# Reshaping a minibinder's interface with a Stappiaceae response regulator

Target: MQRMNVLIVDDDEDDVFLMCSAIDSRVGNYPFPISRKVAHDGIAGIEIAKSLVGTDAAPDLMLLDLNMPRLDGLGVLSKVRETPELRHLPIVVITTASDPDTHERATALGANAVVTKPRSAAAFDRIIDEVFDTWLV

Starting binder: MKLKDLKKMVKTLSNPKKREKLRKNYKKRAKIVKKYLPDIPPEELPNVFPFEFKGKVKFAYIRPNGKFKFYTKERLRAVLKSQ

Co-folded model of the target and the binder:
């Protein structure tokens, strides 16, 4: 079975740490290897995804924060959907924003799901399970 | 299908002899696959294995590199068009 690759695009070091910890605690539950890479801004995230297309390391899922400097997550969504080789990449937005307007706008720009960042490690574990079951299986 | 059943399917499809037997015996699952992917190229039918996971229909697809991944219907359709 081929490796499944997760690309995290988020500039917040604490949220990246929590998300990576949740992923690492859950990867053993799946019958395939799961790898993760982190991009700390939206431009880097797009460049990494494009550079890996056609390789065994190509992203299978992007976990995307909206609040980033230079190119924010809504800009990343637009750019990925305009890029033919990335157009169908599953993108789950995981963001501190909980307002319906922001969630609706992310969905309109092509997010496959939009999730509010939880406040606890246990809630992150459950979100990762749901996201992986839906988008990696 | 539960995660343990998924493990068994992964083990079977990772075995070259068992996988080739399943690829050759594809007529029954081809009918199911065509229901979800009516435009699938006929030569790909041996390479696509439908299954249910948590109430959703998913697909194992053996790629041209000889490795396989799991896909939703929409993602598999996109992958097949790009080849």
């Amino acid at each position: 079975m081929q490796r499944m690759n997760v690309l995290i695009v988020d500039d917040d070091e604490d949220d990246v740490f929590l998300m990576c910890s949740a992923i690492d605690s859950r990867v053993g539950n799946y019958p395939f290897p799961i790898s993760r890479k982190v991009a700390h801004d939206g431009i880097a995230g797009i460049e990494i995804a494009k550079s890996l297309v056609g390789t065994d390391a190509a992203p299978d899922l992007m976990l995307l924060d909206l609040n980033m400097p230079r190119l924010d997550g809504l800009g990343v969504l637009s750019k990925v959907r305009e890029t033919p080789e990335l157009r169908h990449l599953p993108i789950v937005v995981i963001t501190t924003a909980s307002d319906p307007d922001t969630h609706e706008r992310a969905t309109a720009l092509g997010a496959n799901a939009v999730v509010t960042k939880p406040r606890s490690a246990a809630a992150f574990d459950r979100i990762i399970d749901e996201v992986f079951d839906t988008w990696l299986v | 299908m539960k995660l343990k059943d998924l493990k068994k399917m992964v083990k079977t499809l990772s075995n070259p002899k068992k996988r080739e037997k399943l690829r050759k015996n594809y007529k029954k699952r081809a009918k199911i696959v065509k229901k979800y992917l009516p435009d699938i190229p006929p030569e790909e039918l041996p390479n696509v294995f439908p299954f249910e996971f948590k109430g959703k229909v998913k697909f194992a697809y053996i790629r041209p590199n000889g490795k396989f991944k799991f896909y939703t219907k929409e993602r598999l359709r996109a992958v097949l068009k790009s080849q």

The target is a response regulator from Stappiaceae, or possibly one domain of it. The site brings its first few residues together with the loop around Pro31 and Phe32 and the terminal Val137. Around this largely greasy patch lie the target's Asp56, Asp60, Asp133 and His88. The 83-residue binder covers it mainly with three strands and its first and fifth helices. Every structure and binding outcome here is predicted, not measured.

## Leu53 and Ala63

In silico, leucine in place of Phe53 with alanine in place of Arg63 sharply lowers affinity relative to the starting binder. On the first strand, leucine still meets target Val137 but no longer Asp133; on the second, alanine gives up a hydrogen bond to target Gln2. Either loss could be responsible.

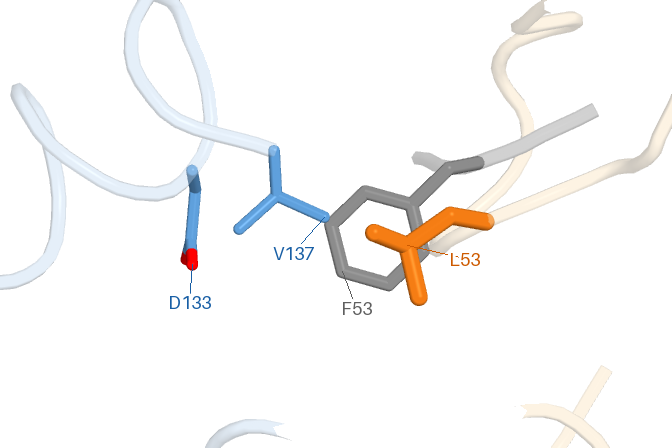
Leucine in place of Phe53 near target Asp133 and Val137, with the old side chain gray, the new orange and target residues blue. These views use one predicted model apiece and draw its polar contacts as dashes; some don't hold up in repeat predictions, and the text doesn't count them.

## Arg58 and Leu70

With arginine in place of Lys58 and leucine in place of Phe70, we'd expect weaker binding than the starting design's. From the second strand, Lys58 hydrogen-bonds to the target backbone at Asp133, Thr134 and Val137; arginine misses Asp133. On the third strand, Leu70 retains target Met1, Phe32 and Val137, though it offers less surface than a ring. The swaps' effects can't be separated.

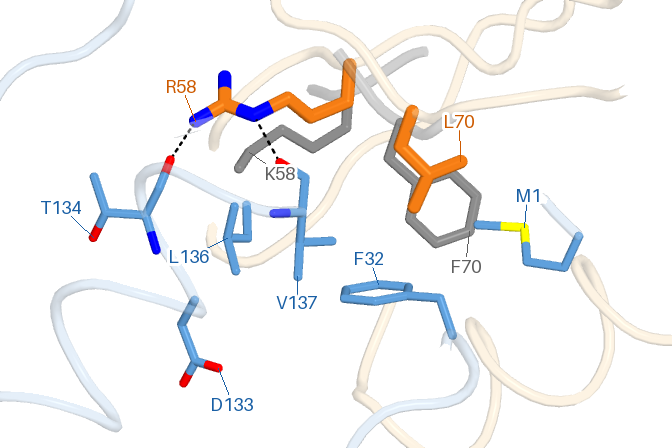
Arg58 and Leu70 with target Met1, Phe32, Asp133, Thr134 and Val137.

## Glu3 and Glu75

When glutamate is introduced in place of both Leu3 and Arg75, predicted binding holds steady. Position 3 lets go of target Asn29, while position 75, on the fifth helix, trades target Pro90 for Trp135. Binder Val79 and Ser82 settle against target His88, perhaps compensating. Neither swap is kept.

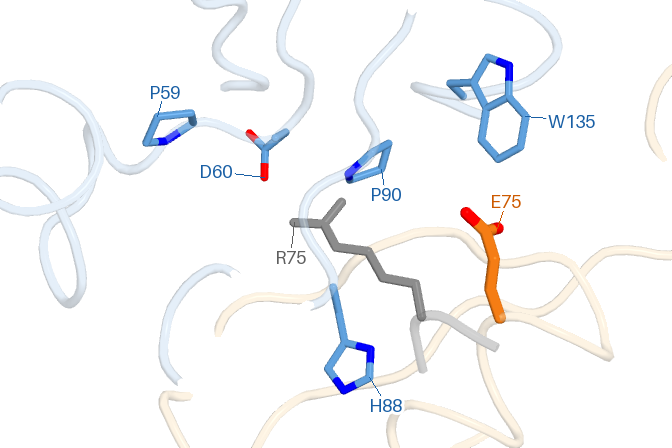
Glutamate in place of Arg75 near target His88, Pro90 and Trp135.

## Leu69

Leucine in place of Lys69: modelled binding deteriorates versus the starting design. This third-strand lysine lies along target Gln2 and Met4 and forms a salt bridge with Asp60. Leucine keeps only Met4, suggesting that hydrophobic contact can't replace the charge pair.

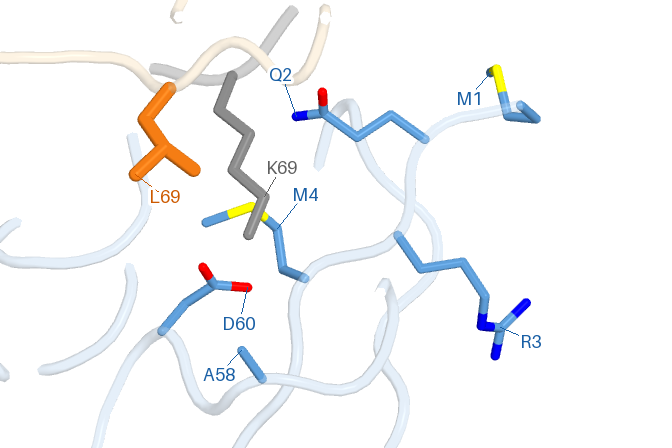
Leucine in place of Lys69 near target Gln2, Met4 and Asp60.

## Tyr67 and Arg68

Computed binding, given tyrosine in place of Lys67 and arginine in place of Phe68, drops steeply. Tyrosine rests against target Asp56 but cannot preserve lysine's salt bridge to it. Arginine loses both Phe68's contact with target Met1 and its backbone pairing with target Gln2. The binder shifts, plausibly because its third strand is less well anchored.

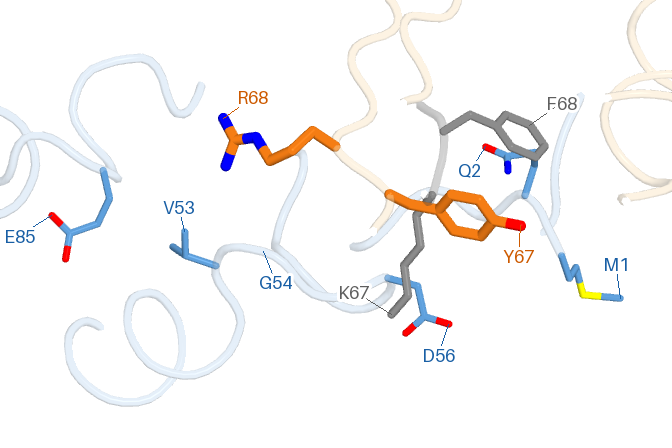
Tyr67 and Arg68 near target Met1, Gln2 and Asp56, with the old binder overlaid on the new pose.

## Phe69

In silico, with phenylalanine in place of Lys69, affinity declines. The ring reaches target Met4 and Asp60 but, like leucine, makes no salt bridge, which again points to the charge. The starting design is still the current lead.

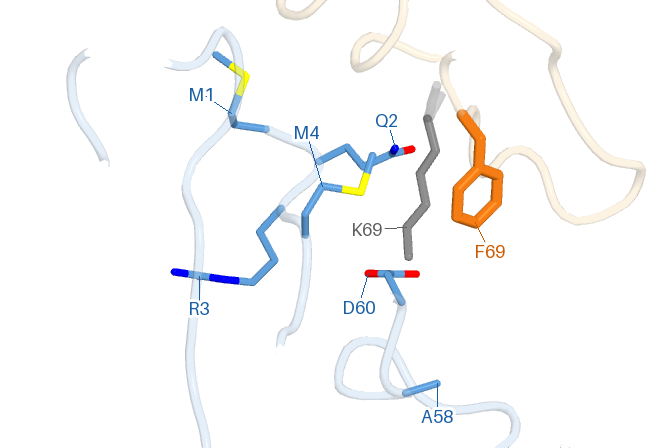
Phenylalanine in place of Lys69 near target Gln2, Met4 and Asp60.

## Tyr53

For tyrosine in place of Phe53, we'd expect stronger binding than the current lead's. The ring stays against target Asp133 and Val137 and adds a hydrogen bond to Asp133. Tyrosine probably suits this boundary by offering the valine a ring and the carboxylate a hydroxyl. Binder Lys67 also switches its salt bridge from target Asp56 to Asp60. This variant becomes the current lead.

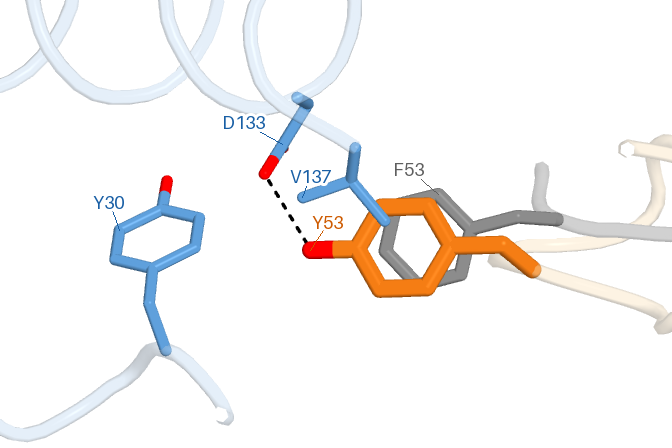
Tyrosine in place of Phe53 near target Tyr30, Asp133 and Val137.

## Thr3

When threonine goes in place of Leu3, predicted binding is about the same. In the current lead, this loop leucine only grazes target Asn29 and Pro31, so little seems lost when threonine makes no lasting contact. Leucine stays.

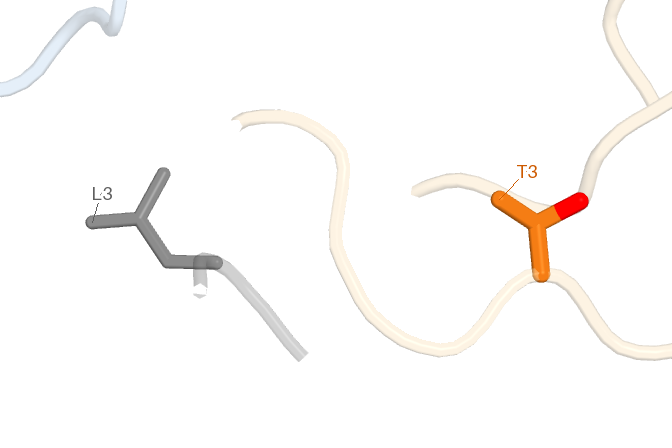
Threonine in place of Leu3, with the old binder overlaid on the new pose and no target residue close enough to draw.

## Met3

Methionine in place of Leu3: modelled binding holds steady versus the current lead. Even this longer, flexible side chain finds no stable partner, suggesting that the position is peripheral. The swap is not kept.

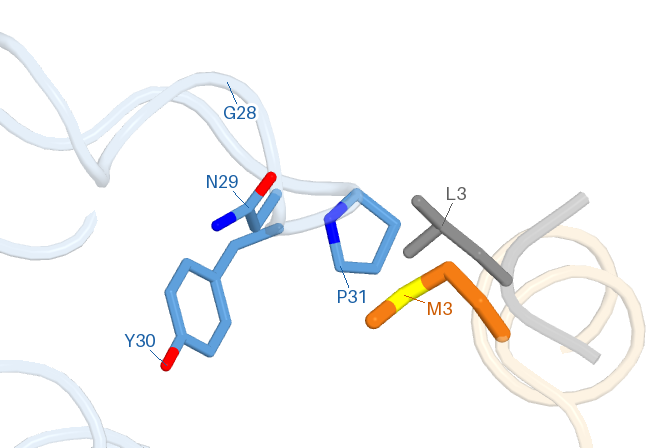
Methionine in place of Leu3 near target Asn29 and Pro31.

## Leu53 and Tyr82

Given leucine in place of Tyr53 and tyrosine in place of Ser82, computed binding falls far below the current lead's. Leucine again abandons target Asp133. On the fifth helix, serine's hydrogen bond to target His88 disappears, and the bulky tyrosine merely brushes target Arg87. The pose also changes. Both Leu53 variants fare badly, implicating that swap, although neither isolates it.

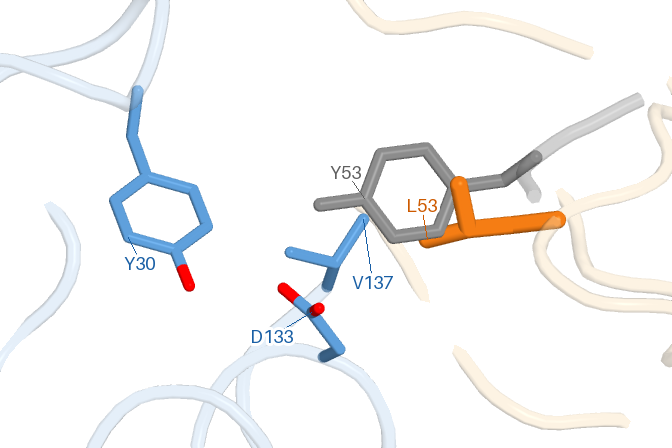
Leucine in place of Tyr53 near target Tyr30, Asp133 and Val137.

## Phe6 and Arg14

In silico, phenylalanine in place of Leu6 with arginine in place of Ser14 lowers affinity. Both sit on the first helix. The ring adds target Phe32 to leucine's partners, Pro31 and Val137. Arginine, like serine, only skims target Met1 and Gln2, and also grazes Pro31 and Pro33. These contacts don't explain the decline.

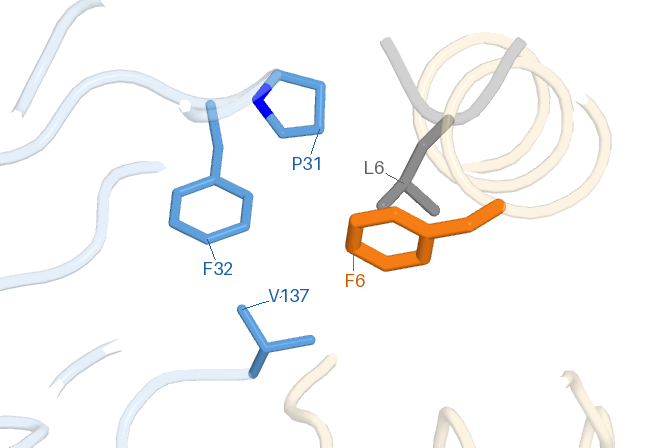
Phenylalanine in place of Leu6 near target Pro31, Phe32 and Val137.

## Ile68

For isoleucine in place of Phe68, we'd expect weaker binding than the current lead's. Both residues lie against target Gln2 and make a backbone hydrogen bond with it, and binder Arg75 even gains a bond to the backbone of target Thr134. A flat ring may fit better, but the contacts offer no clear cause.

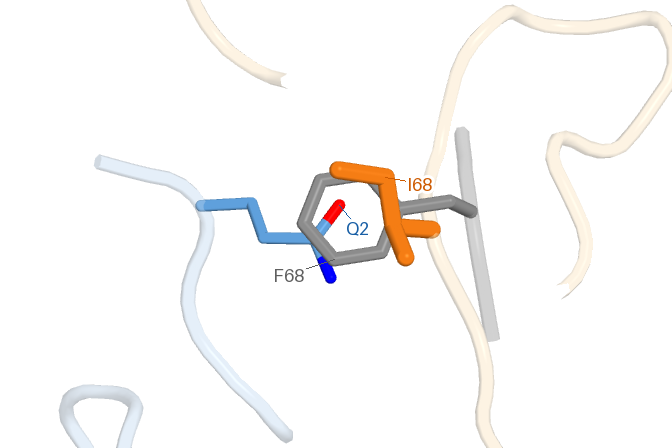
Isoleucine in place of Phe68 beside target Gln2.

## Met6 and Val82

When methionine goes in place of Leu6 and valine in place of Ser82, predicted binding declines. Methionine keeps target Pro31 and Val137, whereas valine, lacking a hydroxyl, loses target His88. That echoes the Tyr82 variant and hints that a small polar residue belongs here, though the second swap and a shifted pose cloud the reading.

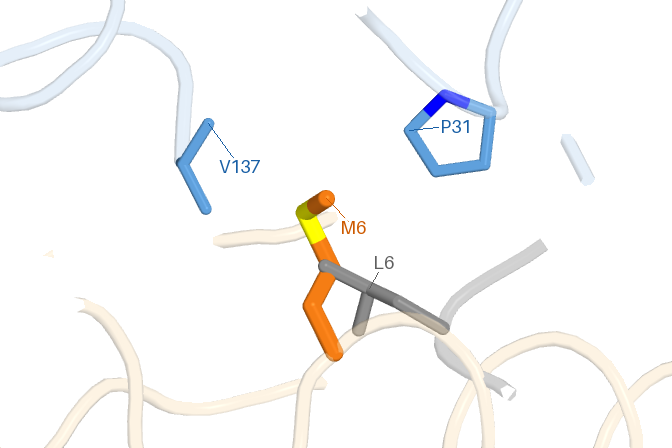
Methionine in place of Leu6 near target Pro31 and Val137.

## Asn14

Asparagine in place of Ser14: modelled binding weakens versus the current lead. Where serine hardly reaches target Met1 and Gln2, asparagine hydrogen-bonds to the Met1 backbone. The loss is unexplained, and it shows that a new hydrogen bond needn't improve a design.

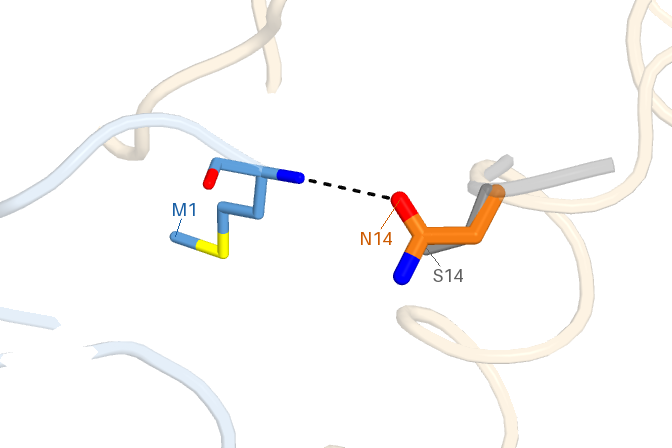
Asparagine in place of Ser14 near target Met1, with the old binder overlaid on the new pose.

## Phe6

Computed binding, given only phenylalanine in place of Leu6, stays level. The ring meets target Pro31 and Val137 just as leucine does, and is not adopted. The earlier decline therefore probably comes from Arg14, alone or in combination with Phe6.

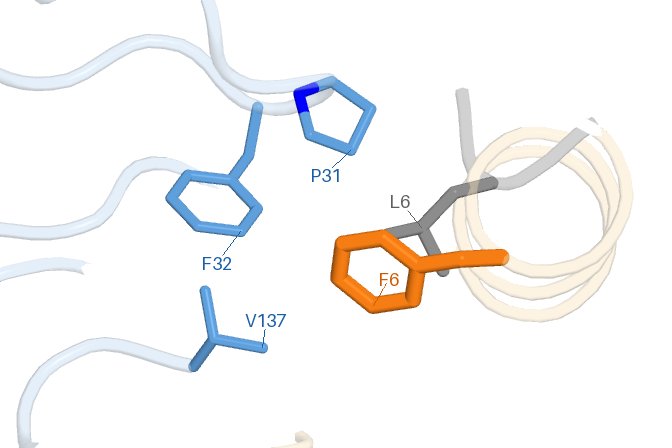
Phenylalanine in place of Leu6 beside target Pro31, Phe32 and Val137.

## Leu62 and Tyr68

In silico, leucine in place of Ile62 with tyrosine in place of Phe68 improves affinity over the current lead. Position 62, on the second strand, makes no lasting target contact before or after. Tyr68 preserves the packing and backbone hydrogen bond with target Gln2 and also reaches Met4. That added contact is an appealing explanation, but Leu62 could contribute through the binder's own fold. Both swaps are kept.

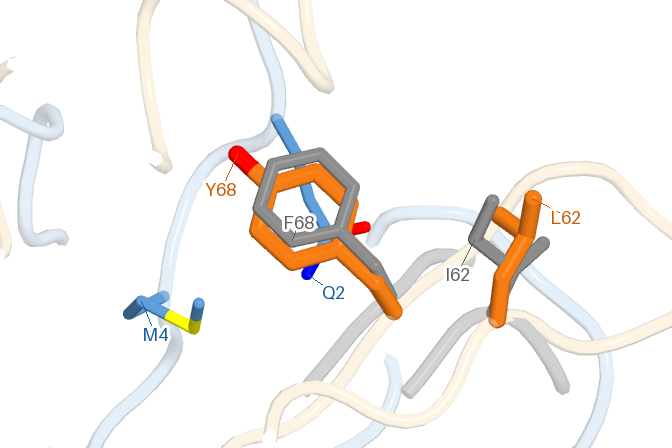
Tyrosine in place of Phe68 and leucine in place of Ile62, shown with target Gln2 and Met4.

## The resulting binder

This last variant, carrying Tyr53, Leu62 and Tyr68, is the best overall. Its interface is modelled with confidence, and its predicted binding is far better than the starting design's.

Final binder: MKLKDLKKMVKTLSNPKKREKLRKNYKKRAKIVKKYLPDIPPEELPNVFPFEYKGKVKFAYLRPNGKYKFYTKERLRAVLKSQ

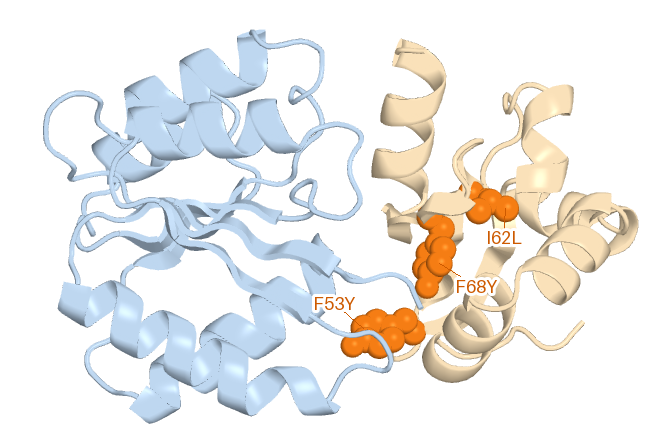
The final complex, with the target pale blue, the binder pale orange, and binder Tyr53, Leu62 and Tyr68 as orange spheres.

## What this target wants

The predictions favor a hydrophobic center with well-matched polar edges. Binder Leu6, Val10, Phe51 and Phe70 cover the patch formed by target Met4, Pro31, Phe32 and Val137, with phenylalanine tolerated at position 6. The clearest gain is tyrosine at 53, which spans target Val137 and Asp133. Position 68 appears to prefer an aromatic ring beside target Gln2, and position 69 a positive charge facing target Asp60.

The best design also retains Lys54 against target Asp133, Lys58 at the target's terminal backbone and Ser82 against target His88, although Lys54 is untested and the other two change only in paired swaps. Position 3 tolerates everything tried. The predictions argue against hydrophobic replacements for Lys69, removing the ring at 68 and enlarging Ser14, and, on paired evidence, against leucine at 53 or bulkier residues at 82.